# Side-chain edits at a nanobody interface with bacterial glutaredoxin

This site on bacterial glutaredoxin poses a mixed chemical problem. An exposed β-strand offers backbone hydrogen bonds, but its side chains combine hydrocarbon with negative charge, and a binder must accommodate both within a short stretch. All structures and binding effects described here are computed, not measured.

Target sequence: MDSLILKNQITIFTTTYCPYCTFAKDFLTRNALPFVEIDVTGNTSFREDLVKKTGGRTTVPQIFIGETSIGGYDDLMALSKTNNFEKLLKNAGIMLKNPLD

Starting nanobody sequence: QVQLQESGGGLVQAGGSLRLSCAASGRTSILKVMGWFRQAPGKEREFVAAIFVSLPNTYDADSVKGRFAISRDNAKNTVYLQMNSLKPEDTAVYYCAAGTTLTISTNAEKYDYWGQGTQVTVSS

Backbone model:
């Protein structure tokens, strides 16, 4: 688990046929934010580790900016409206090149 | 309109090393990610490693972390997979893959272009 969540990237944990995963990835893509997608479909033990790492979240998507768990799609959207979003991206070495869409 | 050509596969003893190359040709300007998957007999294709074309970031599967290293030479539109400390379980056909979005994905379905594959056989 920890080797998959790296300090210098956005990591998103997804499953197949997950609309909110698609929405989150679309947001990241249209804003030119690079990310690593880890599909956890059918991997029960891995999903249990993810619940522990996120402090109890059981759903997908699970989004990390660097090592920080920010939650799911709704959390990403809420965060994106604050100055904290750009701060977290910068701390992870990610430059926001254009205003958010 | 993008072609990927792998090279560098072969037979090697356990503990040995190989370096795979993947040269991209055609409309390479659309590529954002290049990487490697592998498929052992009777198994599904599995993610090995990938690198962004224009960013330094890489991502390696846990099964190869510390042993394999991906790199690129953008002047040649080529990515390399340095495979060290090889084990018999690394035996597979290795496929080069490339995508057009700024996304490294462990899901093979997210990659638009594929090479023909190169066999790596690790003997005990």
């Amino acid at each position: 688990m920890d080797s998959l969540i790296l300090k210098n990237q956005i990591t998103i944990f997804t499953t197949t046929y997950c609309p909110y995963c698609t929405f989150a990835k679309d947001f990241l893509t249209r804003n030119a934010l690079p990310f690593v997608e880890i599909d956890v479909t059918g991997n029960t033990s891995f999903r249990e580790d993810l619940v522990k790492k996120t402090g109890g979240r059981t759903t997908v998507p699970q989004i990390f900016i660097g090592e920080t768990s920010i939650g799911g799609y709704d959390d990403l959207m809420a965060l994106s409206k604050t100055n904290n979003f750009e701060k977290l991206l910068k701390n992870a070495g990610i430059m926001l090149k254009n205003p958010l869409d | 309109q993008v072609q990927l050509q792998e090279s560098g596969g072969g037979l090697v003893q356990a503990g040995g090393s190989l370096r795979l190359s993947c040269a991209a040709s055609g409309r390479t300007s659309i590529l954002k990610v290049m990487g490697w998957f592998r498929q052992a007999p009777g198994k599904e294709r599995e993610f090995v490693a990938a690198i962004f074309v224009s960013l330094p970031n890489t991502y390696d599967a846990d099964s190869v972390k510390g042993r394999f290293a991906i790199s690129r030479d953008n002047a040649k539109n080529t990515v390399y997979l340095q495979m060290n400390s090889l084990k018999p379980e690394d035996t597979a056909v290795y496929y080069c893959a490339a995508g057009t979005t700024l996304t490294i994905s462990t899901n093979a379905e997210k990659y638009d272009y594929w090479g023909q594959g190169t066999q790596v056989t690790v003997s005990s």

Initially, binder CDR3 residues 102 to 106 run along the target strand from Phe35 to Asp39, while CDR2 covers target Pro34 and a patch formed by Leu4, Val36 and Ile38. Each candidate is made from, and compared with, the best design so far, called the reference.

## 1. L102Y

Judged against the reference, the L102Y candidate's predicted hold is looser. Binder Leu102 rests against target Ala32 and Pro34 and forms a backbone hydrogen bond with Phe35. A larger, more polar ring may fit this nonpolar spot poorly, although the candidate cannot be placed reliably.

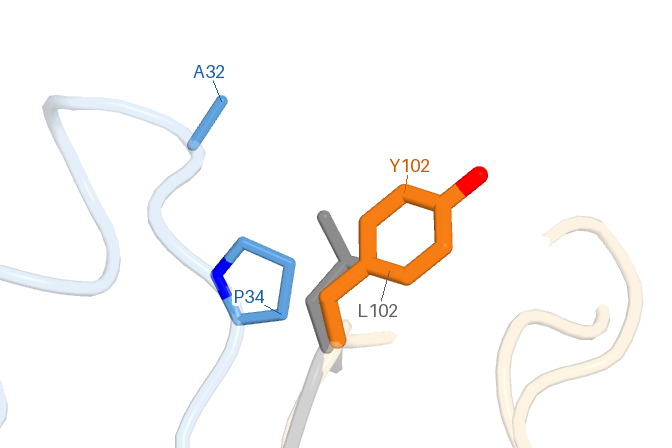
L102Y is shown with the old side chain gray, the new one orange, and target Ala32 and Pro34 blue. Dashes in these pictures mark polar contacts in a single prediction; only those that persist from model to model count as bonds in the text.

## 2. L55A and N107S

The candidate carrying L55A and N107S is predicted to be a much weaker binder than the reference. Binder Leu55 covers target Pro34, and Asn107 hydrogen-bonds to target Asp39. Shorter side chains might reach neither partner, but the new arrangement is uncertain and the effects cannot be separated.

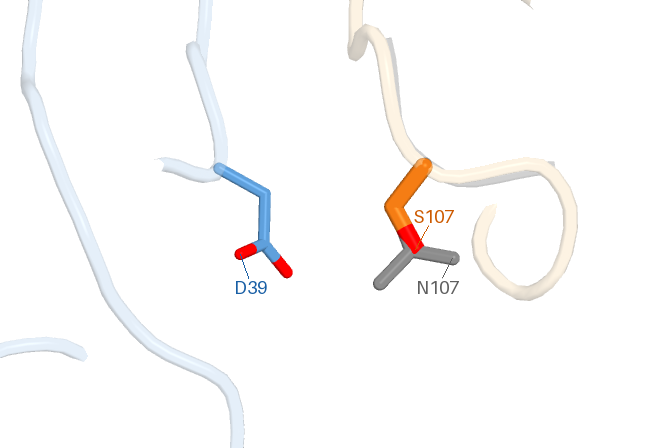
N107S is shown beside target Asp39.

## 3. Y59I

With Y59I installed, the nanobody is expected to be a superior binder, and it becomes the reference. In CDR2, Ile59 keeps the tyrosine's contacts with target Leu4 and Val36 but gives up Ile38, while binder Asn107 gains packing against target Asp39. This hydrophobic patch may disfavor a long side chain with a polar tip.

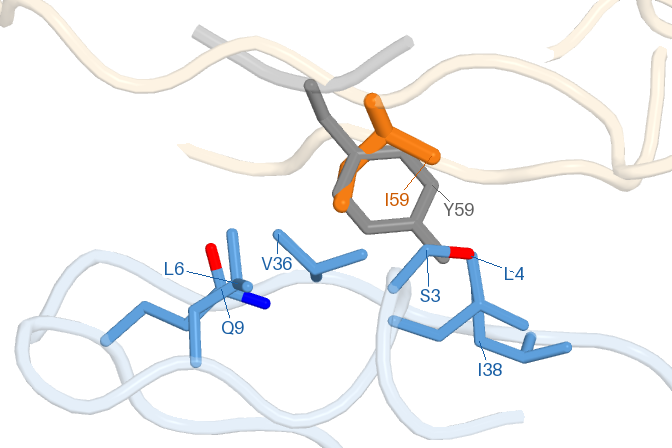
Y59I is shown with target Leu4, Val36 and Ile38.

## 4. I104N and S105D

The modelled hold after I104N and S105D is far looser. Binder Ile104 pairs with the backbone of target Phe35 and Glu37 and lies against Val36, while Ser105 hydrogen-bonds to Glu37. No dependable pose emerges, but lost hydrophobic contact and a new carboxylate beside Glu37 are both plausible causes.

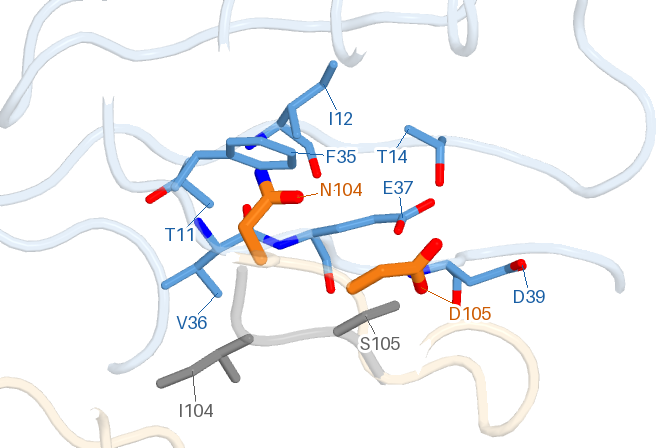
I104N and S105D are laid onto the earlier pose, near target Phe35, Val36 and Glu37.

## 5. T103L

Set against the reference, the T103L candidate is a much weaker predicted binder. Binder Thr103 contacts target Phe35, whereas Leu103 meets Glu37 in a different binding arrangement. Threonine's β-branched shape favors extended backbones and may help keep CDR3 aligned.

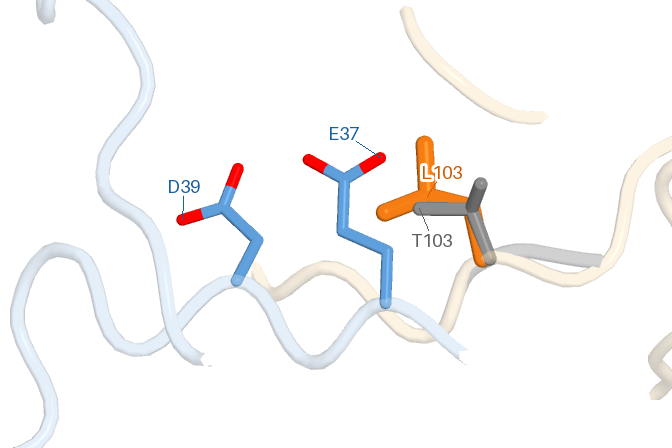
T103L is shown near target Glu37 and Asp39, with the old binder laid onto the new pose.

## 6. L55V and T103L

With L55V and T103L installed, the binder is expected to be markedly inferior. The edits alter the binder residues facing target Pro34 and Phe35, and the resulting placement is uncertain. T103L is already damaging alone, so little can be inferred about valine.

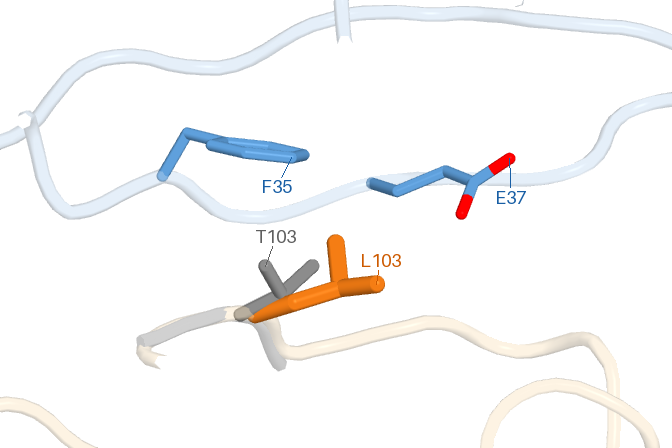
T103L is laid onto the earlier pose beside target Phe35 and Glu37.

## 7. I59F and E109R

The predicted hold after I59F and E109R is far firmer, and both edits enter the reference. Binder Phe59 reaches target Ile38 as well as Leu4 and Val36, and framework Asp62 gains contact with Leu4. In CDR3, Arg109 only grazes target Thr16, where Glu109 had no stable partner. Fuller coverage of the patch or a more positive charge near the acidic strand could contribute, but neither edit is isolated.

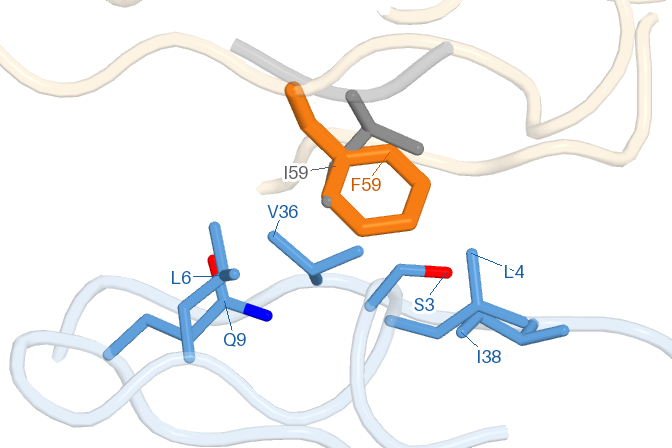
I59F is shown with target Leu4, Val36 and Ile38.

## 8. F59L and I104W

The candidate combining F59L and I104W is computed to bind much more weakly. It replaces the ring covering target Leu4, Val36 and Ile38 and enlarges the strand-pairing residue beside Val36. Tryptophan may crowd the paired strands, though there is no trustworthy pose to confirm this.

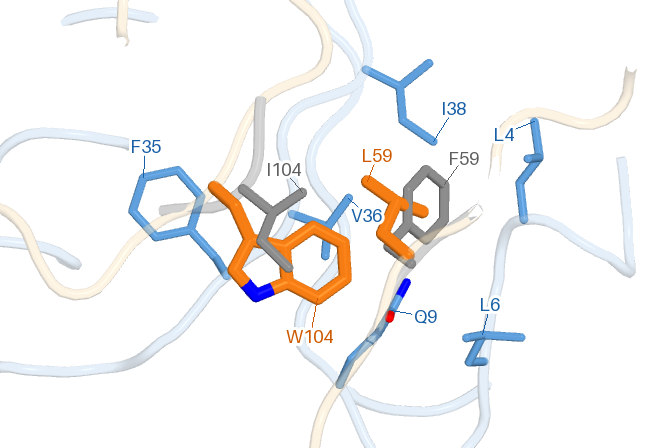
F59L and I104W are laid onto the earlier pose, near target Leu4, Phe35, Val36 and Ile38.

## 9. L102W and T106I

With L102W and T106I installed, predicted binding is greatly inferior. In the reference, binder Thr106 hydrogen-bonds to the backbone of target Glu37 and Asp39 and touches Ile38. In the altered pose, Ile106 meets target Thr41, and Trp102 lies against Val36 and pairs with Glu37 instead of Phe35. Added bulk or the lost hydroxyl could explain the displacement.

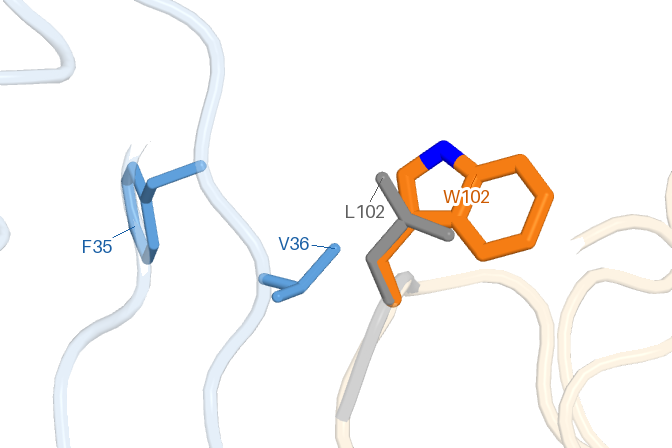
L102W is shown near target Phe35 and Val36, with the old binder laid onto the new pose.

## 10. F59Y and L102T

Judged against the reference, the computed hold after F59Y and L102T is far looser. Binder Tyr59 retains target Leu4, Val36 and Ile38, while Thr102 keeps Pro34 and the Phe35 backbone bond but loses Ala32. That small difference hardly explains the large penalty, although both edits bring hydroxyls toward nonpolar surfaces.

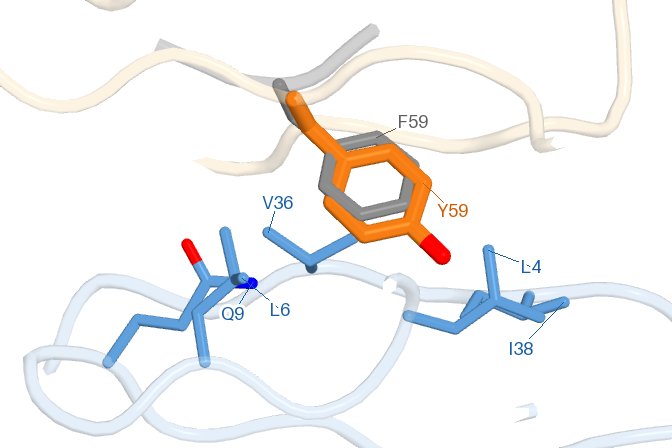
F59Y is shown with target Leu4, Val36 and Ile38.

## 11. I104L

The I104L candidate is predicted to be a much weaker binder. Leu104 pairs with target Glu37 and Asp39 instead of Phe35 and Glu37, and its side chain moves from Val36 to Ile38. As the pose shifts, binder Asn57 loses target Asn8, and Asp62 loses target Ser3 and Leu4. Because leucine and isoleucine are isomers, shape appears to matter beyond hydrophobicity.

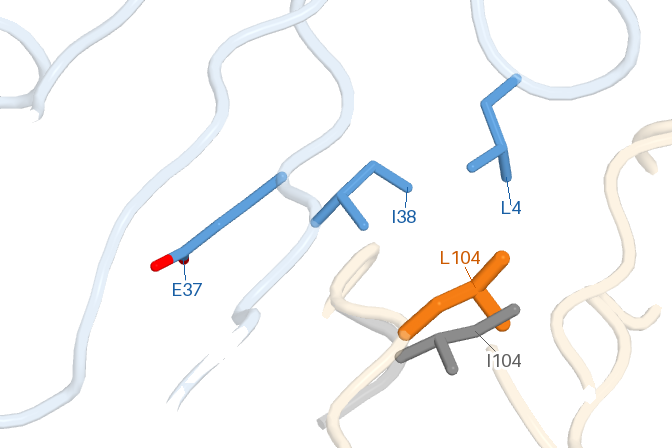
I104L is shown near target Leu4, Glu37 and Ile38, with the old binder laid onto the new pose.

## 12. L55R

With L55R installed, the nanobody is expected to be a roughly equivalent binder, and the reference stays unchanged. Binder Arg55 lies against target Pro34 as leucine does, presumably using the hydrocarbon portion of its side chain.

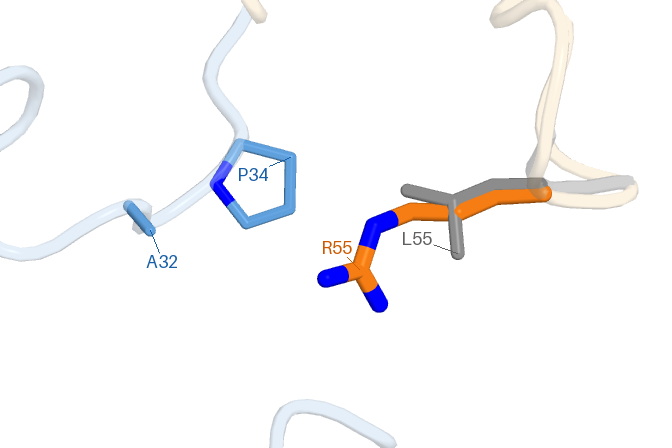
L55R is shown with target Ala32 and Pro34.

## 13. I104A and N107R

The modelled hold after I104A and N107R is far looser. Binder Arg107 replaces a hydrogen bond to target Asp39 with a salt bridge and touches Thr16. However, the binder sits differently, with Ala104 losing target Val36 and pairing with Glu37 and Asp39. The salt bridge apparently cannot offset this rearrangement.

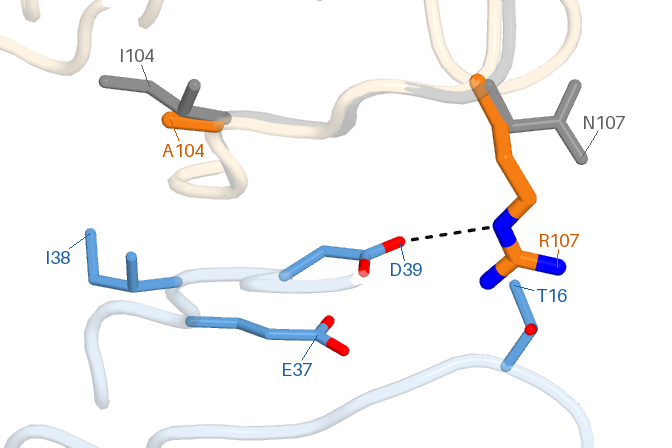
I104A and N107R are shown near target Thr16, Glu37 and Asp39, with the old binder laid onto the new pose.

## 14. L102Q and N107D

The candidate with L102Q and N107D is a much weaker predicted binder. In a changed pose, binder Gln102 leaves target Ala32 and Pro34 and pairs with Glu37, while Asp107 has no lasting partner. Polarity at 102 and repulsion from target Asp39 may both contribute.

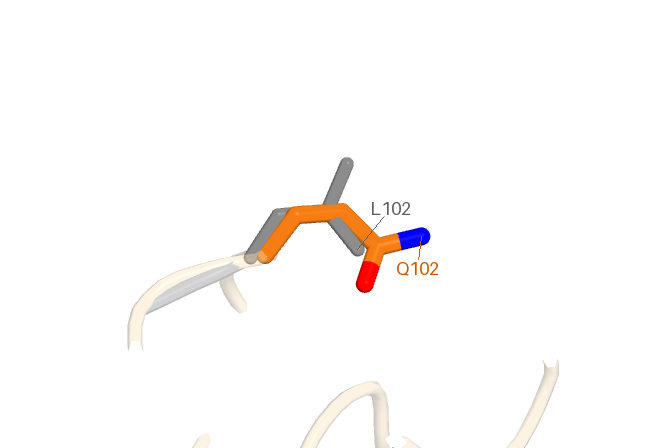
L102Q is shown with the old binder laid onto the new pose and no target residue close enough to draw.

## 15. F59D and R109L

With F59D and R109L installed, the binder is expected to be far inferior. It adopts another orientation, in which Asp59 keeps target Leu4 but loses Val36 and Ile38, and Leu109 makes no persistent contact. A carboxylate probably suits the hydrophobic patch poorly, and losing arginine's charge may add to the cost.

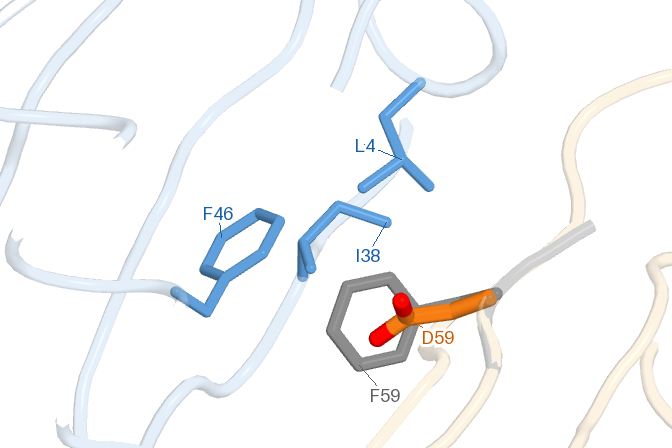
F59D is shown near target Leu4, Ile38 and Phe46, with the old binder laid onto the new pose.

## 16. L55R and K110Q

The predicted hold after L55R and K110Q is firmer, and this candidate becomes the reference. Binder Arg55 keeps target Pro34 and adds a hydrogen bond to the Gly93 backbone. In CDR3, Gln110 removes a positive charge near target Lys25 and brushes Glu37, while binder Thr101 gains target Thr29. Since L55R alone is about neutral, relief of repulsion by K110Q is a likely contributor, perhaps together with Arg55.

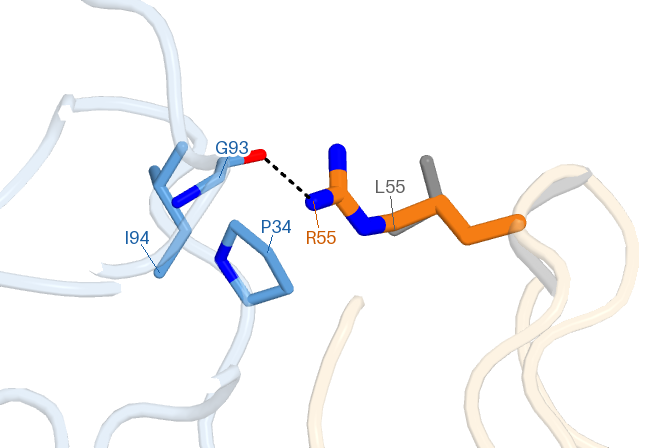
L55R is shown with target Pro34, Gly93 and Ile94.

## 17. F52S and R55I

Set against the reference, the candidate with F52S and R55I is computed to bind much more weakly. Binder Phe52 and Arg55 both cover target Pro34. Serine removes an aromatic surface, and isoleucine cannot reproduce arginine's bond to target Gly93. Either loss could matter, and the new geometry is unresolved.

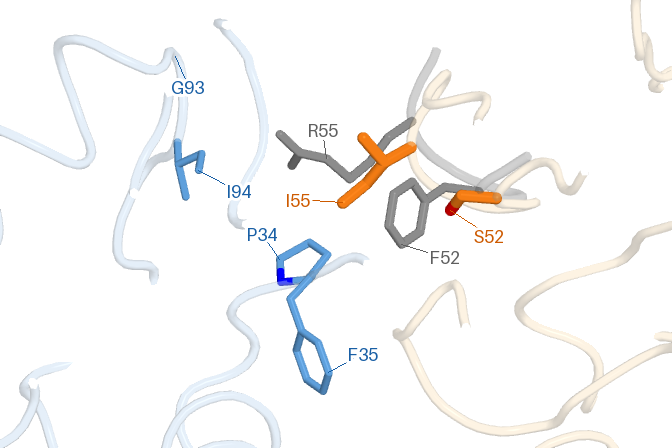
R55I and F52S are shown with target Pro34, Phe35, Gly93 and Ile94.

## 18. F59T

With F59T installed, predicted binding is about equivalent, so the reference keeps Phe59. Binder Thr59 touches only target Val36, and framework Asp62 and Lys65 lose their hydrogen bonds to target Ser3. The contacts do not explain this tolerance, but a ring appears dispensable in this background.

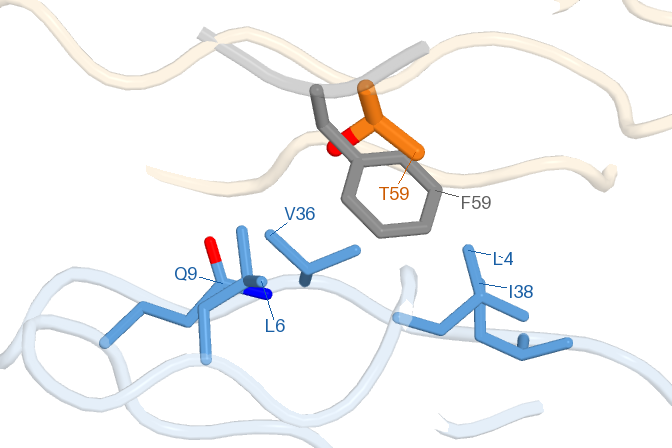
F59T is shown with target Leu4, Val36 and Ile38.

## The final design and the target's preferences

The best design overall is candidate 16, which differs from the start by L55R, Y59F, E109R and K110Q. It is predicted to bind far better than the starting nanobody, with a confidently modelled interface.

Final sequence: QVQLQESGGGLVQAGGSLRLSCAASGRTSILKVMGWFRQAPGKEREFVAAIFVSRPNTFDADSVKGRFAISRDNAKNTVYLQMNSLKPEDTAVYYCAAGTTLTISTNARQYDYWGQGTQVTVSS

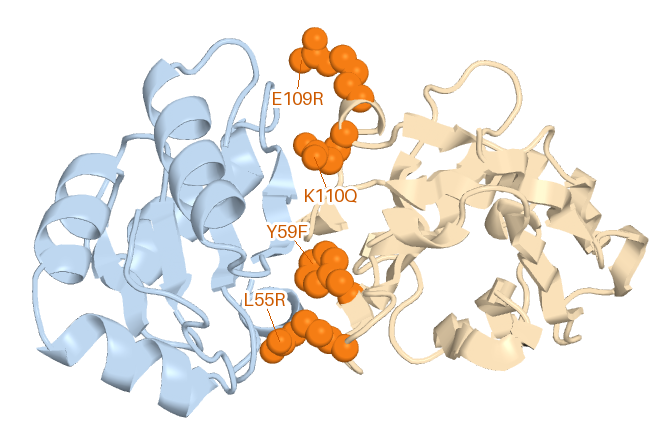
The final complex is shown with the target pale blue, the binder pale orange and the changed side chains as orange spheres.

The predictions chiefly favor keeping binder residues 102 to 106 in register with the target strand. This means leucine at 102 against target Ala32 and Pro34, and β-branched Thr103 and Ile104, where even leucine is disruptive. Binder Ser105, Thr106 and Asn107 supply neutral hydrogen-bonding groups for target Glu37 and Asp39, although each is tested only in paired edits.

In CDR2, the predictions favor covering target Pro34 with Phe52 and a side chain with some hydrocarbon length at 55, such as leucine or arginine. Position 59 is more permissive: isoleucine improves on tyrosine, and threonine can replace phenylalanine. Arg109 and neutral Gln110 each belong to a favorable pair of edits. The changes to avoid are those associated with weaker predicted binding: bulky or polar replacements at 102 and 104, and acidic side chains facing the target's hydrophobic patch or its acidic strand.